# Side-chain substitutions in a minibinder against an Ochrophyta YHS domain-containing protein

The target is a YHS domain-containing protein from Ochrophyta.

Target sequence: MASAVATHSTDGGIGDVHHVCLTADGLALSGYDATSYFDEDAQQRGPLAGQPGITATHGTATYRFATEANRDRFLANPQNFLPQFGGFCAKAVSENDVYWVNAKTFLIQDGKLLLFYDMEGGANTKDFWLDSKRRWDDGSHPQGSDVATRLRAAETYWKAGPPPVKQEGGGVQPTSK

Starting binder sequence: SVRNINPAEYIRVGPMYVKLEGGSVTIAVSRSDLRRLSPIEREILDFLIEKAERAEIVPIPEQ

Backbone model:
Amino acid sequence: MASAVATHSTDGGIGDVHHVCLTADGLALSGYDATSYFDEDAQQRGPLAGQPGITATHGTATYRFATEANRDRFLANPQNFLPQFGGFCAKAVSENDVYWVNAKTFLIQDGKLLLFYDMEGGANTKDFWLDSKRRWDDGSHPQGSDVATRLRAAETYWKAGPPPVKQEGGGVQPTSK
Amino acid sequence: SVRNINPAEYIRVGPMYVKLEGGSVTIAVSRSDLRRLSPIEREILDFLIEKAERAEIVPIPEQ
Repeated sequence: MASAVATHSTDGGIGDVHHVCLTADGLALSGYDATSYFDEDAQQRGPLAGQPGITATHGTATYRFATEANRDRFLANPQNFLPQFGGFCAKAVSENDVYWVNAKTFLIQDGKLLLFYDMEGGANTKDFWLDSKRRWDDGSHPQGSDVATRLRAAETYWKAGPPPVKQEGGGVQPTSK
Repeated sequence: SVRNINPAEYIRVGPMYVKLEGGSVTIAVSRSDLRRLSPIEREILDFLIEKAERAEIVPIPEQ
């Protein structure tokens, strides 16, 4: 289960505050190993589950790793492995919105880890991100026409400051009150 | 007509409550929220309706 937690970060400039997508226990990426997303076979295999005893802290977030070697790799250069947009859905951020993700639904684009909302058995915003023909119902949003344009739109929005999270999760989520 | 729902049977997507059953989708949302869906919410709604064999939008009470 992933939830949004407001956190202070110096990434992106002095005084910027960015929300980070964390479980209730403070785990980033629902406990999946951040380095493993970058493995050559990650798209077919999925990310590796992190071990509860193999962790690192970055800001207020706890990251789990499948191996000590992976943790050491992360600690040496965290910026190489951190998910973009605090680990929130890249498609939603590109449209000025903030949604939870399924931590197994991801892309590596231009060396960047992007995560996506995924309602199991329903809508999958990674598919929306990749589909060059999907657009607003009125067709008026040209910056969303390809993946490079969508990434730039998401980066522009995120740099301006973190908005409130509208919902707690997607894909596999608990019933909330 | 407006209907009460049991939210525990649904997946929440912004202001929408979504239930997927086989090839059917039920989307429970108030009339005002339906008019004010964000772009990503509208994209999700349109996709679910397009893909379903049967789709129903069920109005629920405001707020």

All structures and binding outcomes here are computed predictions, and none comes from an experiment.

## 1. E43A

E43A is strongly disfavored by the calculation. In the starting design, which serves as the first template, binder Glu43 in helix 2 forms a salt bridge with target Lys91 and rests against target Phe128, although it lies near the like charge of target Glu95. With alanine, the binder cannot be placed reliably. The lost charge pair and packing probably outweigh any relief from repulsion.

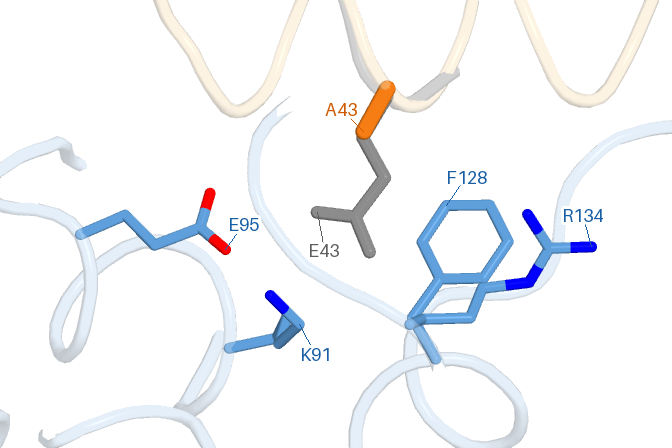
E43A overlaid on the template's pose, with the old side chain in gray, the new one in orange, and target Lys91, Glu95, Phe128 and Arg134 in blue. In every panel, a dashed line is a polar contact in that particular model; the description keeps to bonds found in a majority of the models.

## 2. P39Y+I40Q

With P39Y+I40Q, predicted binding is much weaker. In the template's helix 2, Pro39 only grazes target Glu95, whereas Ile40 makes a backbone hydrogen bond to that residue and packs against target Asp97, Tyr99 and Thr125. The variant has no dependable pose. A polar amide may suit the packed position 40 poorly, but the two effects cannot be separated.

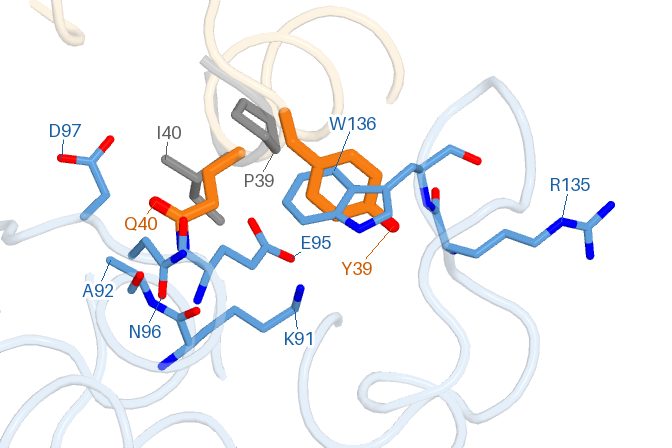
P39Y+I40Q overlaid on the template's pose, near target Lys91, Glu95, Asp97 and Trp136.

## 3. A8I+I11V

A8I+I11V performs about as well as the template in silico and is not retained. Binder loop position 8 makes no lasting target contact as either residue. In strand 1, shortening Ile11 removes its contact with target Met119, while binder Lys51 gains a hydrogen bond to the backbone of target Gly121. These changes may be minor or may cancel.

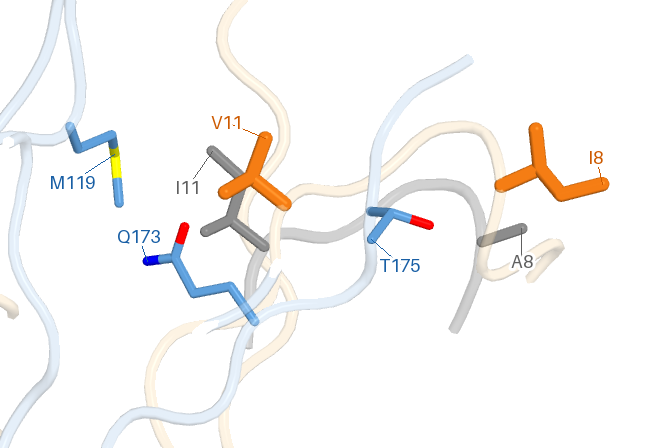
A8I+I11V, shown with target Met119, Gln173 and Thr175.

## 4. I40S

I40S is far inferior by the score. Binder Ile40 lies against target Asp97, Tyr99 and Thr125, and with serine no convincing complex emerges. This single substitution suggests that a small polar side chain cannot supply the packing needed here.

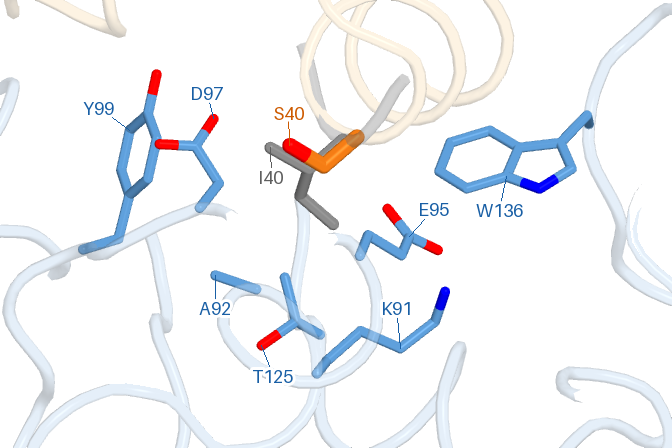
I40S overlaid on the template's pose, among target Glu95, Asp97, Tyr99 and Thr125.

## 5. F47I

F47I underperforms in silico by a wide margin. Binder Phe47, further along helix 2, contacts target Ala123 and Phe128, and isoleucine leaves the binder's placement uncertain. Hydrophobicity alone thus appears insufficient here, and the β-branched shape may fit poorly.

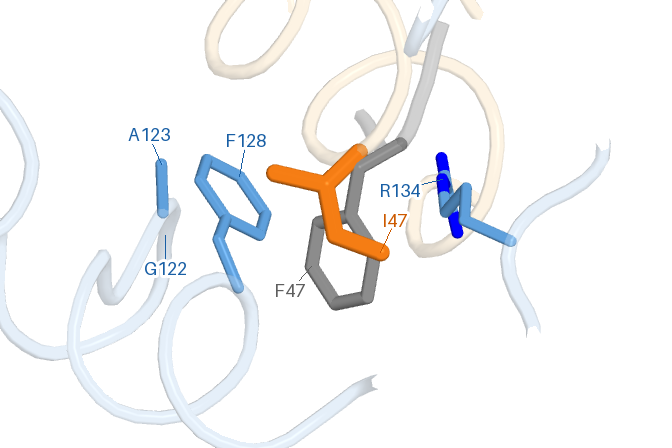
F47I beside target Gly122, Ala123, Phe128 and Arg134.

## 6. R12K+L20V

R12K+L20V leaves predicted binding essentially unchanged, and the starting design remains the template. Binder position 12 in strand 1 brushes target Tyr117 either way, trading a faint contact with target Gln173 for one with Val172. In strand 2, Val20 keeps a marginal contact with target Met119 but no longer reaches Gly121 or Gly122. Conservative changes at such peripheral positions plausibly matter little.

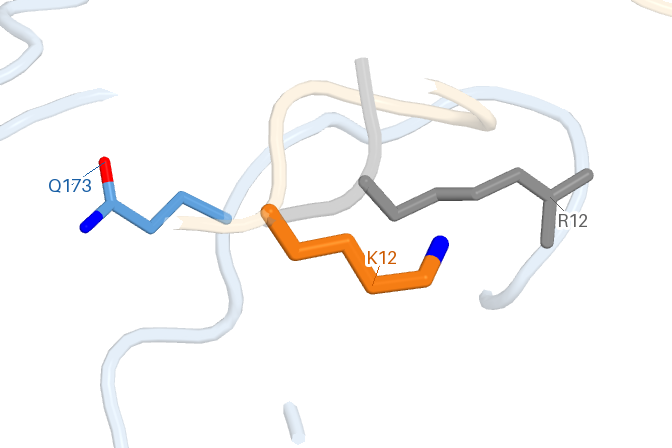
R12K, shown with target Gln173.

## 7. F47D

F47D is favored by the calculation and becomes the template. Binder Asp47 still lies against target Phe128 but gives up target Ala123, which binder Leu48 now contacts. Binder Val13 also loses its contact with target Met119. Position 47 evidently does not require an aromatic ring, but the contacts do not explain why aspartate improves on it.

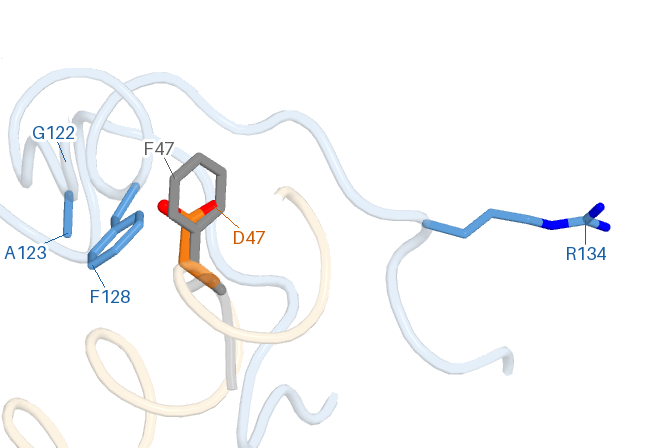
F47D beside target Gly122, Ala123, Phe128 and Arg134.

## 8. P39R+P59E

Predicted binding is stronger with P39R+P59E, and both substitutions are carried forward. Binder Pro39 contacts target Glu95, while Arg39 also reaches target Trp136. Position 59, in binder strand 4, has no persistent target contact before or after. Elsewhere, binder Ile11 and Ile40 lose packing with target Met119 and Lys91, respectively, and binder Glu41 loses a salt bridge to target Lys166. A long cationic side chain plausibly suits an acidic and aromatic patch, but neither substitution is tested alone.

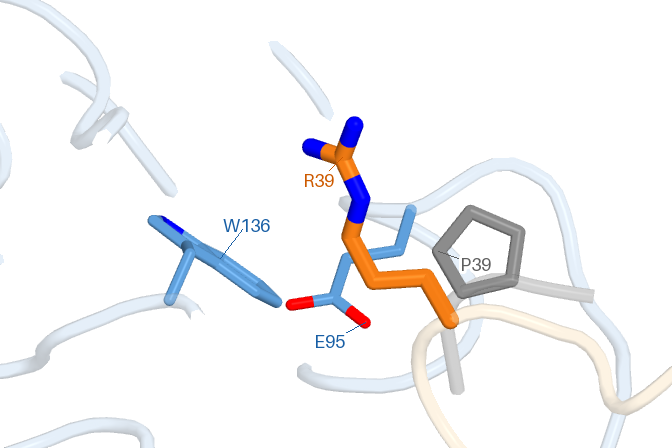
P39R next to target Glu95 and Trp136.

## 9. E43R

The calculation strongly disfavors E43R. In the template, binder Glu43 forms salt bridges with target Lys91 and Arg134 and lies against Phe128 and Trp136. Arg43 keeps these aromatic contacts, pairs with target Glu95 and Asp138, and hydrogen-bonds to target Ser140, but it puts a positive charge beside Lys91. Binder Glu50 now pairs with target Arg134, and binder Arg39 loses target Trp136. Together with design 1, this suggests that the acid facing Lys91 matters more than the replacement interactions.

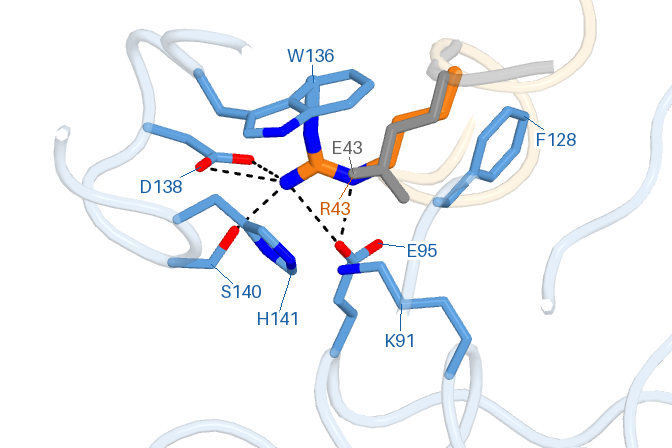
E43R among target Lys91, Glu95, Phe128, Trp136, Asp138 and Ser140.

## 10. E41W

E41W makes predicted binding much weaker. Binder Glu41 in helix 2 both hydrogen-bonds to and packs against target Tyr99, despite the nearby negative charge of target Asp97. Tryptophan yields no reliable arrangement of the two proteins. The indole may be too bulky, and it cannot accept a hydrogen bond as a carboxylate does.

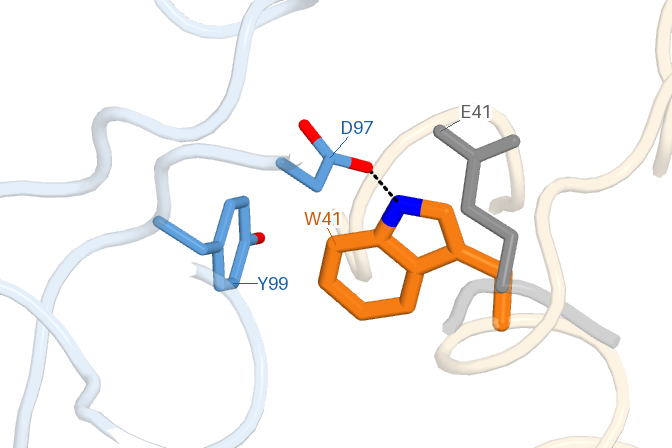
E41W beside target Asp97 and Tyr99.

## 11. E41D+D47A

E41D+D47A is inferior by the score. Binder Asp41 preserves the hydrogen bond to target Tyr99 and stays near target Asp97, but lacks glutamate's packing against the tyrosine. Binder Ala47 still touches target Phe128. Binder Ile11, Leu20 and Ile44 gain contacts with target Met119, Gly121 and Tyr99, respectively, while binder Leu48 loses target Ala123. The cost could come from the shorter reach at 41, the missing charge at 47, or both.

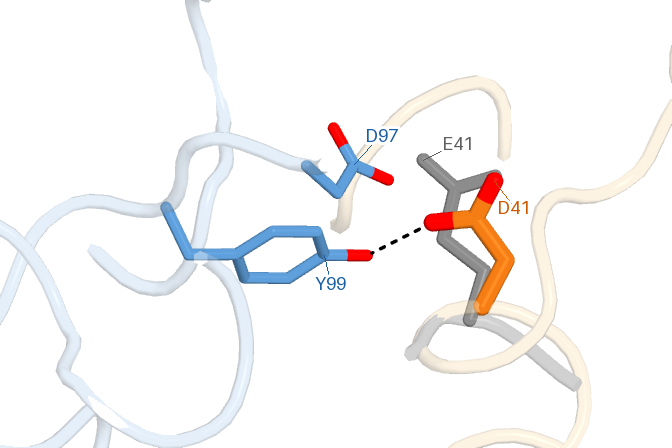
E41D beside target Asp97 and Tyr99.

## 12. I40R

I40R greatly underperforms the template in silico. Binder Ile40 now sits against target Ala92, Asp97 and Tyr99, and with arginine no trustworthy pose is found. Although acidic target residues lie nearby, a long charged side chain probably fits this packed site badly.

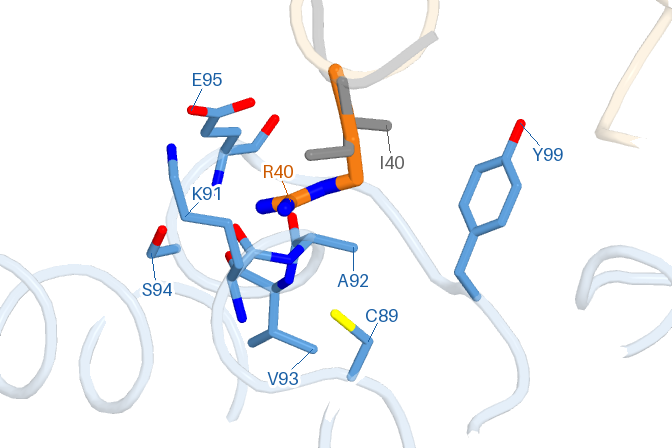
I40R overlaid on the template's pose, near target Cys89, Lys91, Ala92, Glu95 and Tyr99.

## 13. I40V

Predicted binding is weaker with I40V. Binder Val40 retains isoleucine's contacts with target Ala92, Asp97 and Tyr99 and the backbone hydrogen bond to target Glu95, and binder Glu41 regains its salt bridge to target Lys166. The contact partners therefore do not account for the decline. Valine, one carbon smaller, may simply fill the site less completely.

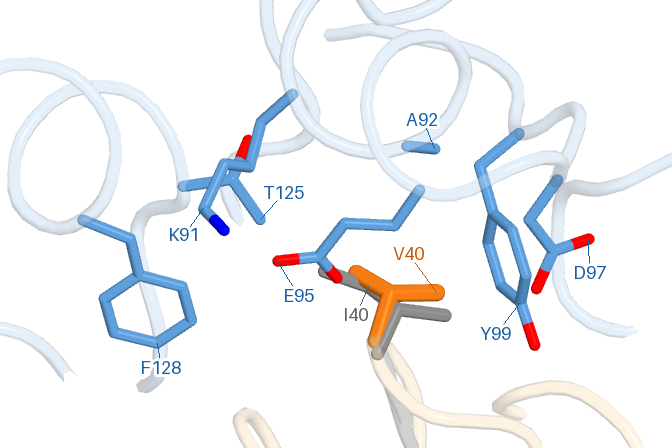
I40V among target Ala92, Glu95, Asp97 and Tyr99.

## 14. V13E

V13E is heavily disfavored by the calculation. Binder Val13 in strand 1 rests on target Tyr117. Glu13 keeps that contact, adds a hydrogen bond to the tyrosine and reaches target Met119, from which binder Val18 disengages. Binder Arg42 gains a contact with target Trp136, and binder Asp47 a salt bridge with target Arg134. The added contacts do not explain the outcome, but stripping water from a carboxylate on this largely nonpolar patch may be costly.

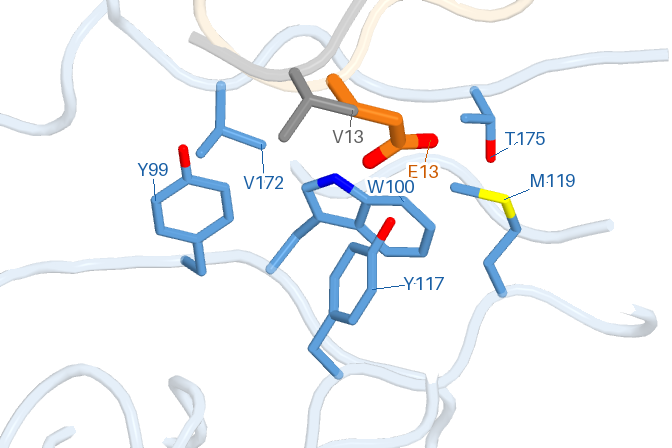
V13E, shown with target Tyr99, Trp100, Tyr117 and Met119.

## 15. I40F

I40F outperforms the template in silico and is carried forward. Binder Phe40 keeps the backbone hydrogen bond to target Glu95 and the packing against Ala92 and Tyr99. It leaves target Asp97 and extends to Cys89, Lys91, Tyr117 and Thr125, the last of which binder Ile44 now also touches. The progression from valine through isoleucine to phenylalanine suggests a pocket that rewards fuller nonpolar packing.

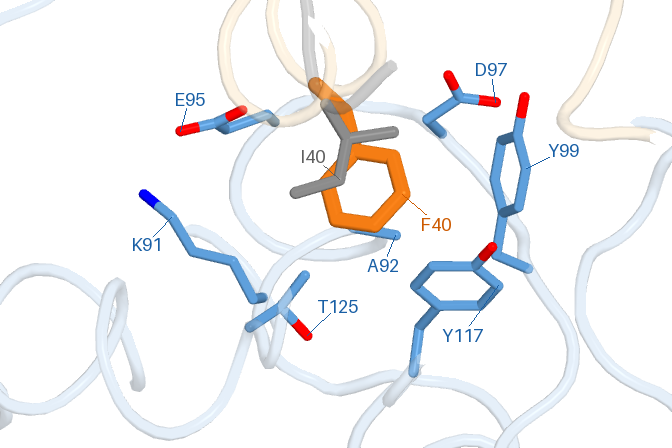
I40F among target Lys91, Ala92, Glu95, Tyr99, Tyr117 and Thr125.

## 16. F40M+E43A

F40M+E43A is far inferior by the score and is not retained. Binder Met40 contacts target Ala92, Tyr99, Tyr117 and Thr125, but loses Cys89, Lys91 and the backbone hydrogen bond to Glu95. Binder Ala43 touches target Phe128 and Trp136 but cannot pair with Lys91. Binder Glu41 trades packing against target Tyr99 for a salt bridge to Lys166, and binder Ile44 loses target Thr125. Since E43A alone is very damaging in design 1, the share due to methionine is unknown.

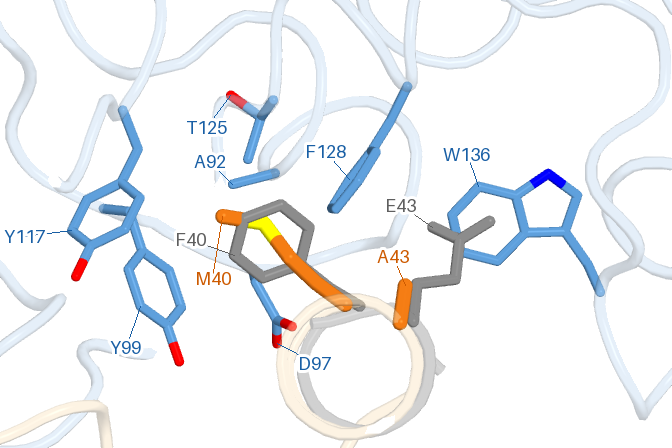
F40M+E43A, shown with target Ala92, Tyr99, Tyr117, Thr125, Phe128 and Trp136.

## Final design and target preferences

Design 15 is the best overall and carries P39R+I40F+F47D+P59E. Its predicted binding is much stronger than that of the starting design, and its interface is modelled with confidence.

Final binder sequence: SVRNINPAEYIRVGPMYVKLEGGSVTIAVSRSDLRRLSRFEREILDDLIEKAERAEIVEIPEQ

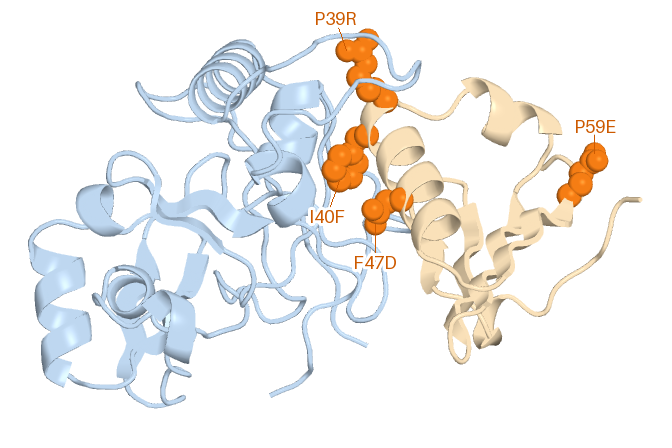
The final complex, with the target in pale blue, the binder in pale orange, and side chains that differ from the start as orange spheres.

The predictions favor an interface built around binder helix 2. Position 40 does best with a large nonpolar side chain, phenylalanine among those tried, in the pocket around target Ala92, Tyr99 and Tyr117. Glutamate is preferred at 43, where it pairs with target Lys91, and at 41, where it hydrogen-bonds to and packs against target Tyr99. Aspartate is favored at 47, beside target Phe128. Arginine at 39 reaches target Glu95 and Trp136, although its benefit is seen only together with P59E.

Around this core, binder Val13 offers target Tyr117 a nonpolar surface. Binder Ser38 hydrogen-bonds to target Asp97, and binder Val18, Ile44 and Leu48 cover parts of the target stretch from Tyr117 to Thr125, though these four positions are untested. The paired changes at binder positions 8 and 11, and at 12 and 20, make little difference.

The predictions argue against small, polar or charged residues at binder position 40, removing or reversing the charge at 43, tryptophan at 41, isoleucine at 47 and glutamate at 13. Extra hydrogen bonds and salt bridges do not appear to compensate for a side chain whose charge conflicts with its surroundings.